# Fitting a helical minibinder to a PTS EIIA domain

This site asks a binder to handle two kinds of chemistry at once. Valines, methionines, a leucine and an isoleucine form a greasy surface, while arginine, histidine, tyrosine and glutamate gather at one edge. A binder has to cover the first without stranding the polar groups of the second away from water.

The target is a PTS EIIA type-2 domain-containing protein from Alloiococcus otitis. Every structure and binding outcome here is computed, and none has been measured.

Target sequence: MADFKDLYRKDLILTSQANSKEAVLEEVAAILEDKDLVTSDFAAEIVKRESSYPTGLDLSVVNPDSPNVAIPHTEADYCKGQAIVYVKLDQEVTFHNMIKPEEDLAVKYLFMIINNQGGDQTNVLSDLMAFFTQPGNIDRLEELGDEEAVYQFLSGNN

Starting binder, an 80-residue minibinder: NNPDEEFEVKKLILKLMTVFYIFKYLFGDEDNEKKLSEEDKEKLLRFLEDAKEFLKQFDGELVEKAFDMIDEFEKLVKKQ

This is the structural model for those sequences.
């Protein structure tokens, strides 16, 4: 099983000016389709899945100053590879809390999971939760403005 | 605020969040209903009860959020 840090790619360290969750998911899906990492149905499916099964994570419960994140994902059938897509939002975008879907969450970062192997994604989710809640990690992301530096940090080469 | 007590409560909340998010990911999709074994269900409910017993010795907004999270988690586990 691959180390989750190996799932980051330099060309998938992105920023977005989108102001809605649908807009950013569609934007990222188009990039992924152009790179042949997802099927042509992926954009519709990731938007539909996020609406039905929100992926916002409320990190303020552990660190009140932490921005929140989302971990959008969908079925392996729509994926052609394995990757984690990092997206920094120029402005916070409203998602919903995964464990309390009626609750709005202002999200600053997306970690979209692409996995064509099917099966269990719990190792990736567990590793991401550990990353998000380790003191200093989100602070470091806030400080980094250069895509290469972000990639080196996320992939563990720094 | 006792820093050592706050740290232990935050550790429990991290564990609860991690387990709850994984549970929701595995069992929250109605189209692919998976079932916990009765043994795993009992272990999980025991974990949640132990967490509540630990939290009774504390108070504050963070502790109240933890109790709310445990209550929601229990509801989902019992539906299984």
């Amino acid at each position: 099983m691959a180390d989750f840090k190996d799932l980051y790619r330099k060309d998938l360290i992105l920023t977005s000016q989108a102001n809605s969750k649908e807009a950013v998911l569609e934007e990222v899906a188009a990039i992924l389709e152009d790179k042949d990492l997802v099927t042509s149905d992926f954009a519709a499916e990731i938007v539909k899945r996020e609406s039905s099964y929100p992926t916002g994570l409320d990190l303020s419960v552990v660190n009140p100053d932490s921005p929140n994140v989302a971990i959008p994902h969908t079925e392996a059938d729509y994926c052609k590879g394995q990757a984690i897509v990092y997206v920094k939002l120029d402005q916070e975008v409203t998602f919903h809390n995964m464990i309390k879907p009626e609750e709005d969450l202002a999200v600053k970062y997306l970690f979209m999971i692409i996995n064509n192997q099917g099966g269990d994604q719990t190792n990736v989710l567990s590793d991401l939760m550990a990353f998000f809640t380790q003191p200093g990690n989100i602070d470091r992301l806030e400080e980094l403005g250069d895509e290469e530096a972000v990639y080196q940090f996320l992939s563990g080469n720094n | 605020n006792n820093p050592d007590e706050e740290f232990e409560v935050k550790k429990l909340i991290l564990k609860l969040m991690t387990v709850f998010y994984i549970f929701k990911y595995l069992f929250g999709d109605e189209d692919n209903e998976k079932k916990l074994s009765e043994e795993d269900k009992e272990k999980l409910l025991r974990f949640l009860e132990d967490a509540k017993e630990f939290l009774k010795q504390f108070d504050g907004e963070l502790v109240e959020k933890a109790f709310d999270m445990i209550d929601e988690f229990e509801k989902l586990v019992k539906k299984q």

Each round makes one or two swaps in the parent, meaning the best design so far. Target residues are always labelled as such, and all others belong to the binder.

## The face of helix 1

Round 1 makes L14I, and the variant is predicted to bind tighter than its parent. L14 rests on target T133, whereas isoleucine keeps that contact and adds target V62. Its branch near the backbone may fit this spot better, although Y25 loses a hydrogen bond to target Q121 and L26 leaves target T122. L14I is carried forward.

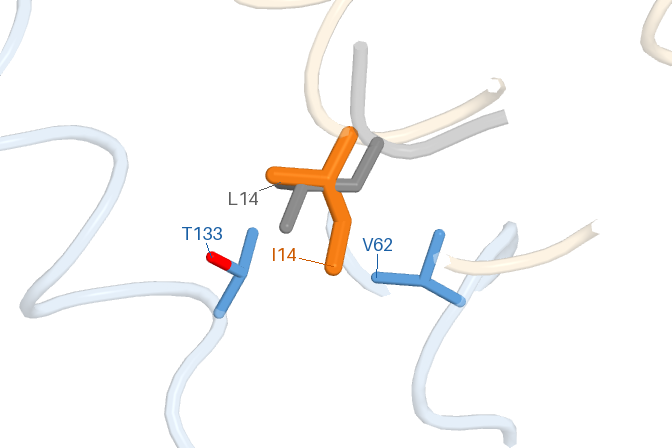
L14I beside target V62 and T133, with the old side chain gray, the new one orange and target residues blue. These views use one predicted model apiece and draw its polar contacts as dashes; some don't hold up in repeat predictions, and the text doesn't count them.

In round 2, K24R is predicted to leave binding about unchanged. Lysine lies against target M98, while the arginine residue meets target Y53 and makes a backbone hydrogen bond to target R49. Neighboring contacts come and go, suggesting an even trade, and K24 stays.

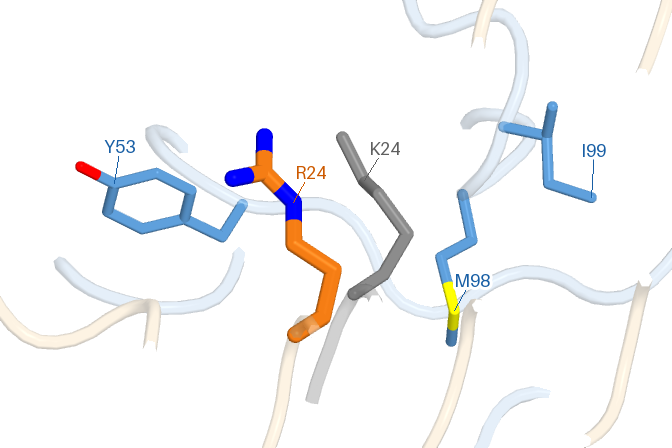
K24R with target Y53, M98 and I99.

For round 3's I22Y variant, the modelled interface binds far worse. I22 nestles against target T122, L125 and S126, but with tyrosine no reliable bound arrangement emerges. The long, rigid ring is probably too much for a spot so close to the target's helix. I22 stays.

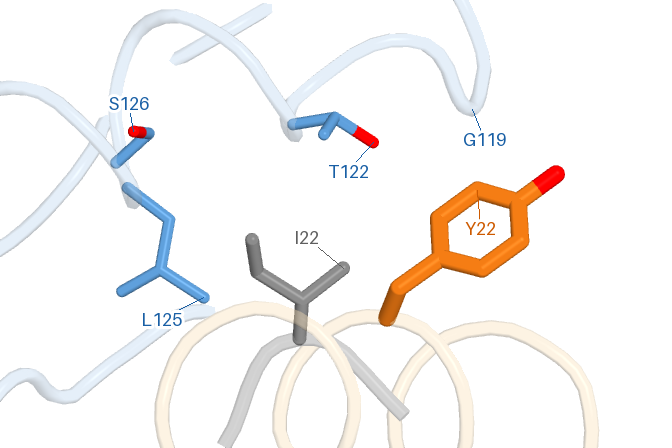
I22Y with target G119, T122, L125 and S126.

Round 4 changes the binder by F20M+Y25Q, and a large predicted impairment follows. In the parent, F20 covers target I99 and Y25 lies along target H73, Q121 and L125. The variant cannot be placed with confidence. Losing two rings at once may strip away too much packing, but neither swap can be blamed alone, and both are dropped.

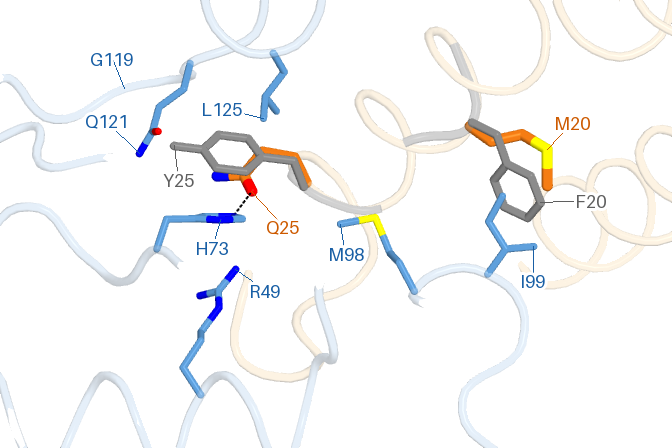
F20M+Y25Q with target R49, H73, M98, I99, Q121 and L125.

## The central patch and its polar border

For the binder carrying Y21V+M69I in round 5, predicted association is strongly favored over the parent. Y21 spans target L57, M98, I99 and M129, while the much smaller valine touches target M98 and L125. Position 69, in helix 3, meets target I99 before and after. Elsewhere, F20 gains target M98, L26 regains target T122 and D68 forms a salt bridge with target K100, though I22 and Y25 each give up a contact.

Removing a bulky ring may let the helix settle more comfortably, but the two swaps share the credit. Both enter the parent.

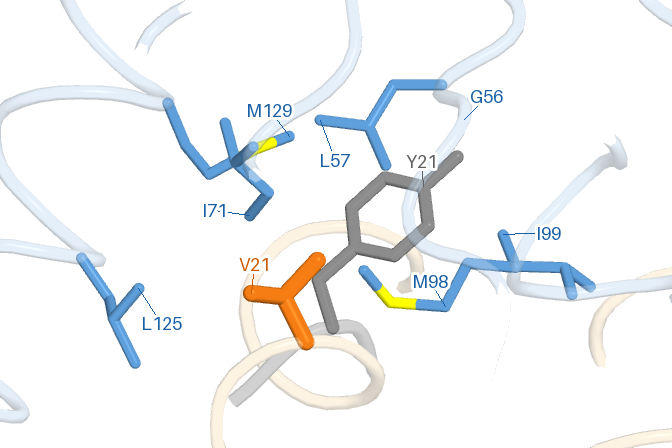
Y21V with target L57, I71, M98, I99, L125 and M129.

All told, round 6's F20Y+E30H variant is expected to bind much like the parent. Tyrosine covers target M98 and I99 just as phenylalanine does, so the extra hydroxyl seems tolerated. In the loop after helix 1, E30 makes a backbone hydrogen bond to target Y53, whereas histidine only grazes target R49 and E75. Neither swap is kept.

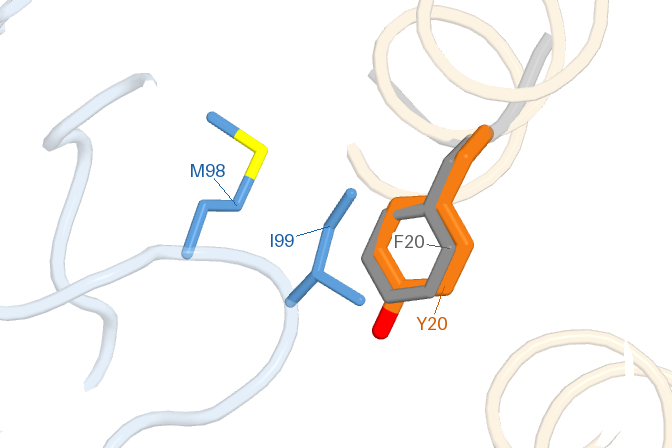
F20Y with target M98 and I99.

Round 7 tries Y25N+D29S, and variant and parent are predicted to bind about equally. Y25 hydrogen-bonds to the backbone of target G119 and lies on target Q121 and L125. Asparagine keeps the leucine contact and bonds to target H73 instead. Serine gives up D29's salt bridge to target R49 and hydrogen bond to target Y53, but also ends its repulsion with target E75. Gains and losses plausibly cancel, and the parent stands.

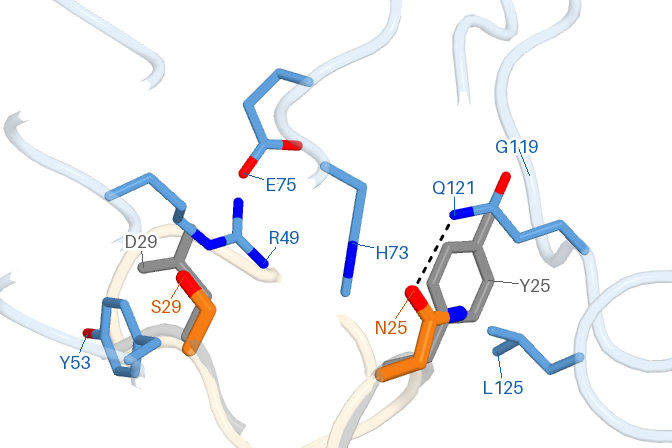
Y25N+D29S with target R49, Y53, H73, E75, Q121 and L125.

## Helix 3 and the flanks of the site

Against the parent, round 8's G28V+L62F is predicted to make a better binder. L62 touches only target V61, while phenylalanine spreads over target V61, V62 and P64. Position 28 merely brushes target Y53 either way, though replacing flexible glycine could steady the helix. I13 also reaches target V62, and a salt bridge from D31 to target R49 appears as D68's disappears. Broader nonpolar cover may help, but neither swap is isolated. Both are carried forward.

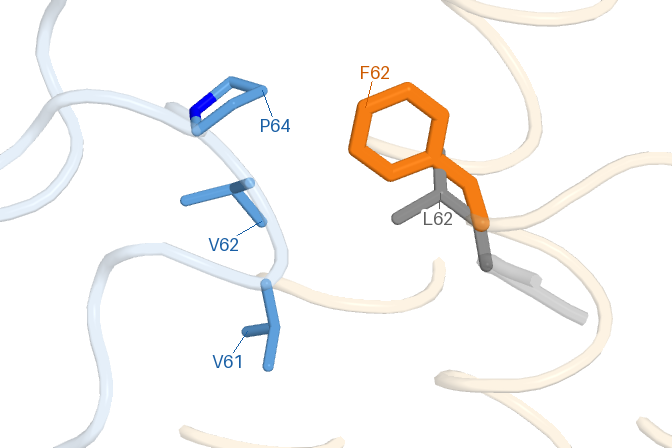
L62F with target V61, V62 and P64.

For the L26V+E72K variant of round 9, the interface is computed to bind worse. Valine no longer holds L26's contact with target T122. K72 still touches target I99 and turns a repulsion with target E102 into a salt bridge, while D31 loses its bridge to target R49. An exposed charge pair often earns little in water, which may explain why it cannot rescue the variant. Both swaps are discarded.

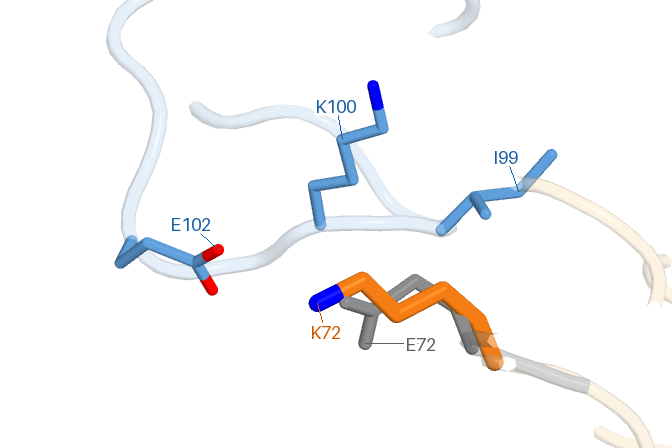
E72K with target I99, K100 and E102.

Round 10 introduces M17H+Y25H, and what follows is a steep fall in predicted binding. M17 reaches target V61, I99 and M129, and histidine loses the valine. H25 keeps target Q121 and L125 but lacks tyrosine's contact with target T122 and its bond to the backbone of target G119. A polar ring among the greasy neighbors of position 17 is a plausible cost, though the pairing leaves this unproven. The parent stays.

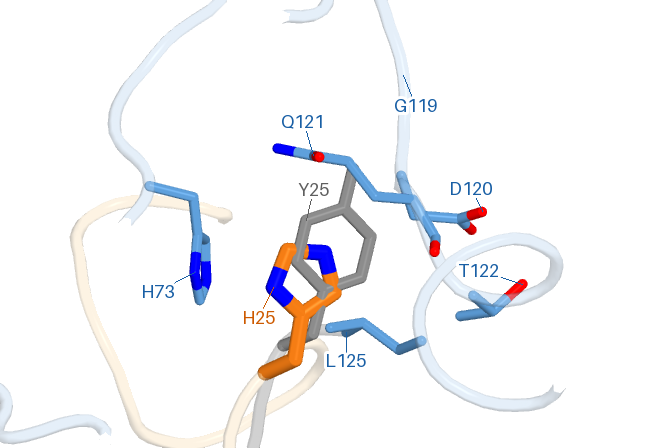
Y25H with target H73, G119, Q121, T122 and L125.

With I22H+F62D in round 11, predicted association is disfavored relative to the parent. I22 now touches only target T122. Histidine adds target L125 and S126 and hydrogen-bonds to target S126 and the backbone of target T122. Aspartate, however, abandons F62's nonpolar patch, and K10, I13 and M17 also lose contacts with the target's valines. A charge beside that patch may cost more than the new bonds return. Neither swap is kept.

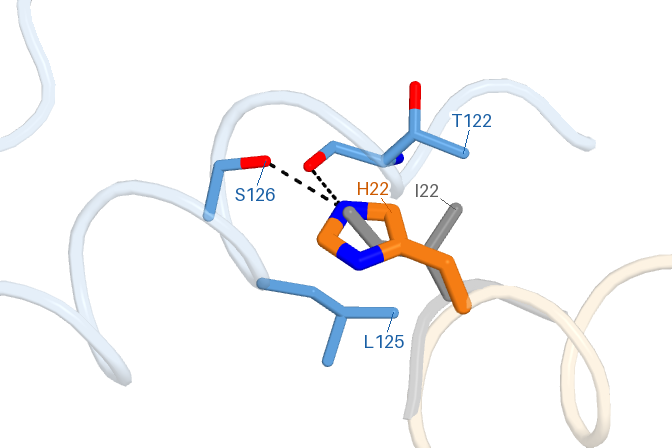
I22H with target T122, L125 and S126.

Round 12's R46K variant is expected to bind no differently. This helix 2 position has no lasting contact with the target as either residue, and the positive charge is preserved. R46 stays.

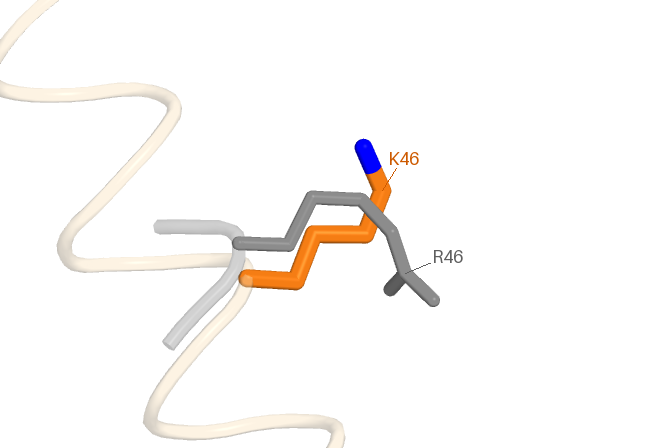
R46K, with no target residue near enough to be drawn.

## The charged edge and the nonpolar patches

Round 13 makes D29E, and the variant is predicted to bind tighter than the parent. In this parent, D29 engages only target R49. Glutamate keeps that salt bridge, lies against target Y53 and hydrogen-bonds to target H73. One extra methylene apparently lets the same charge reach more partners, even though E30 now sits near the like-charged target E75. D29E joins the parent.

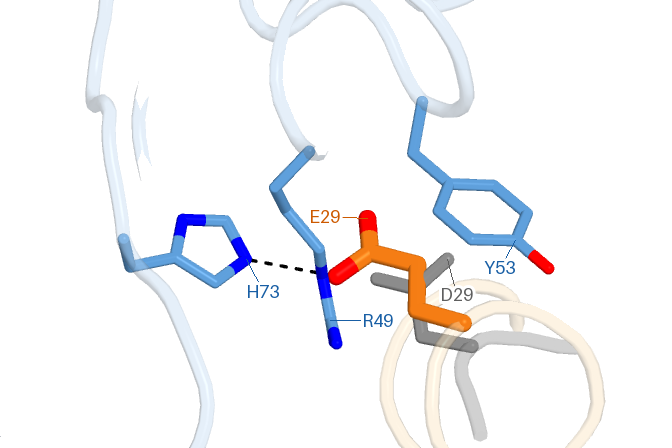
D29E with target R49, Y53 and H73.

In round 14, M17L is predicted to leave the binder about as good as before. Leucine touches target V61 and M129 just as methionine does, so either nonpolar chain seems to serve. M17 is retained.

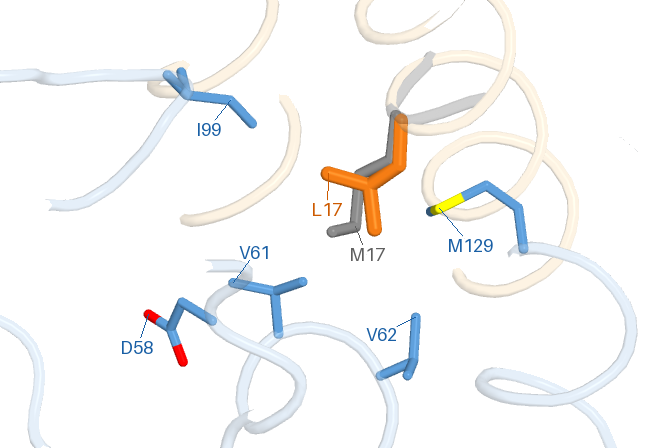
M17L with target D58, V61, V62, I99 and M129.

For round 15's E30S+F62N variant, the modelled interface binds much the same. Serine sheds both E30's salt bridge to target R49 and its repulsion with target E75, which may balance. Asparagine only skims target V61, in place of F62's broad cover. The contacts do not explain why that loss is tolerated, and it cautions against crediting F62 alone for round 8. The parent stands.

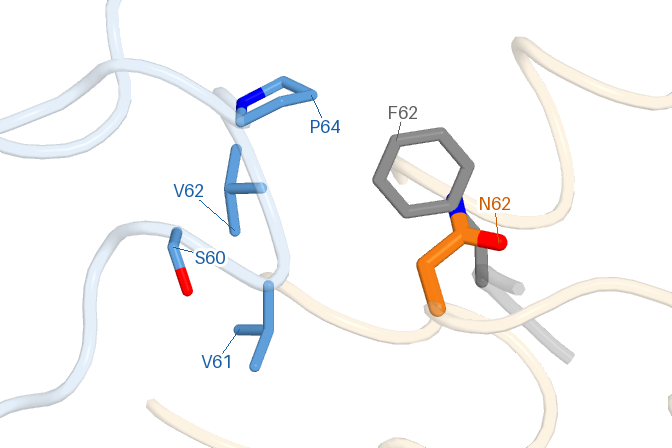
F62N with target S60, V61, V62 and P64.

Round 16 changes the binder by I13V+E29L, and predicted binding is severely impaired. The shorter V13 keeps target V61 but loses target V62, as do K10 and I14. Leucine lies against target R49 and H73 but offers neither glutamate's salt bridge nor its hydrogen bond. Covering polar groups without partnering them is probably costly, though the loosened valine patch may contribute too. Both swaps are dropped.

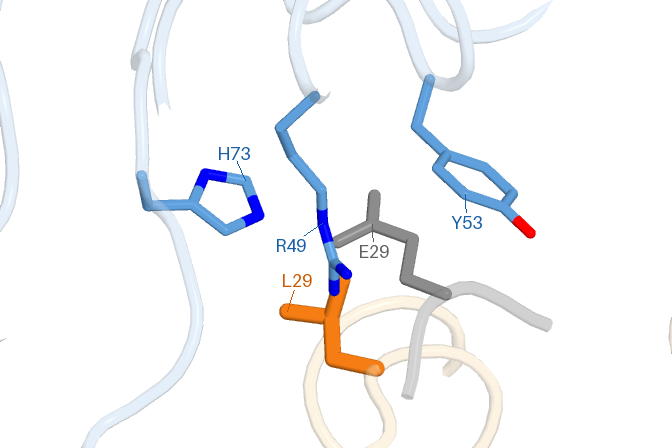
E29L with target R49, Y53 and H73.

For the binder carrying F20L in round 17, predicted association is weaker than the parent's. Phenylalanine spans target M98 and I99, while leucine reaches only the isoleucine. Since tyrosine also covers both, the breadth of an aromatic ring appears to matter here. F20 stays.

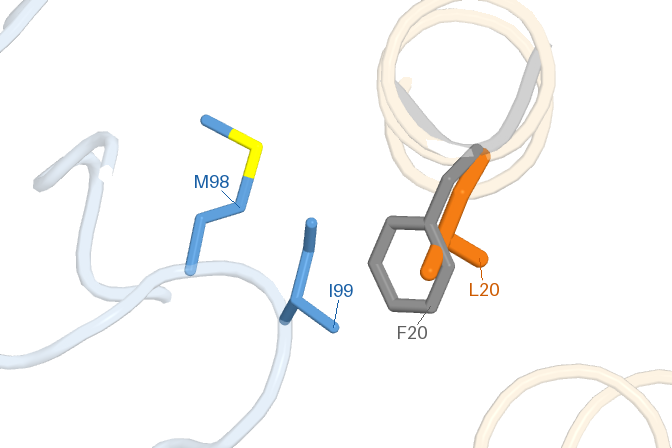
F20L with target M98 and I99.

All told, round 18's F62L+K65P variant is expected to bind about as well as the parent. Leucine makes no lasting target contact, and proline touches target V61 as lysine does. Proline often disturbs a helix, but no net penalty shows here, and F62's packing again looks dispensable. Neither swap is kept.

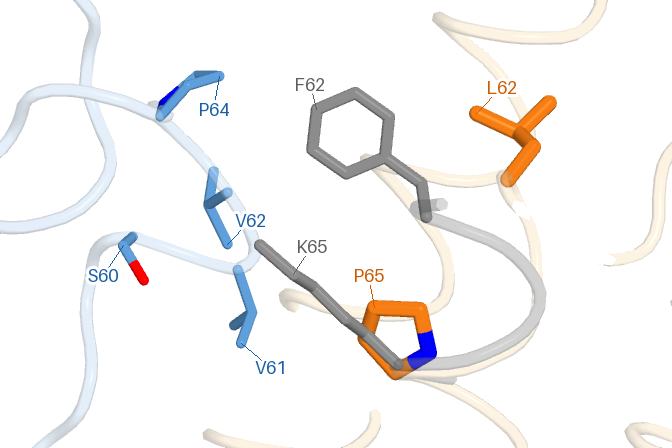
F62L+K65P with target S60, V61, V62 and P64.

## What this target wants

The best design is the one from round 13, carrying L14I+Y21V+G28V+D29E+L62F+M69I. It is predicted to bind far better than the starting binder, with a confidently modelled interface.

Final sequence: NNPDEEFEVKKLIIKLMTVFVIFKYLFVEEDNEKKLSEEDKEKLLRFLEDAKEFLKQFDGEFVEKAFDIIDEFEKLVKKQ

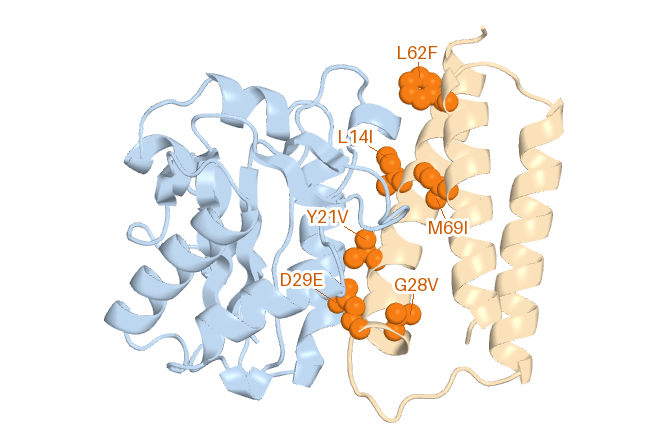
The final complex, with the target pale blue, the binder pale orange and side chains that differ from the start as orange spheres.

The predictions favor an interface carried by helix 1, with nonpolar side chains sized to each spot. I13 and I14 cover the target's valines, and methionine or leucine at 17 spans target V61 and M129. Position 20 prefers an aromatic ring over target M98 and I99. A small V21, introduced together with I69, sits among target M98, L125 and M129, while I22, Y25 and L26 line target T122.

At the polar edge, the predictions favor glutamate at 29, long enough to engage target R49, Y53 and H73 together. Positions 24, 30 and 46 accept the alternatives tried, and 62 tolerates neutral residues of quite different sizes.

The clearest things to avoid are tyrosine at 22 and leucine at 20. On the weaker evidence of paired swaps, the predictions also discourage histidine at 17, shorter side chains at 13 and 26, a negative charge at 62, a greasy residue at 29, and removing the rings at 20 and 25 together.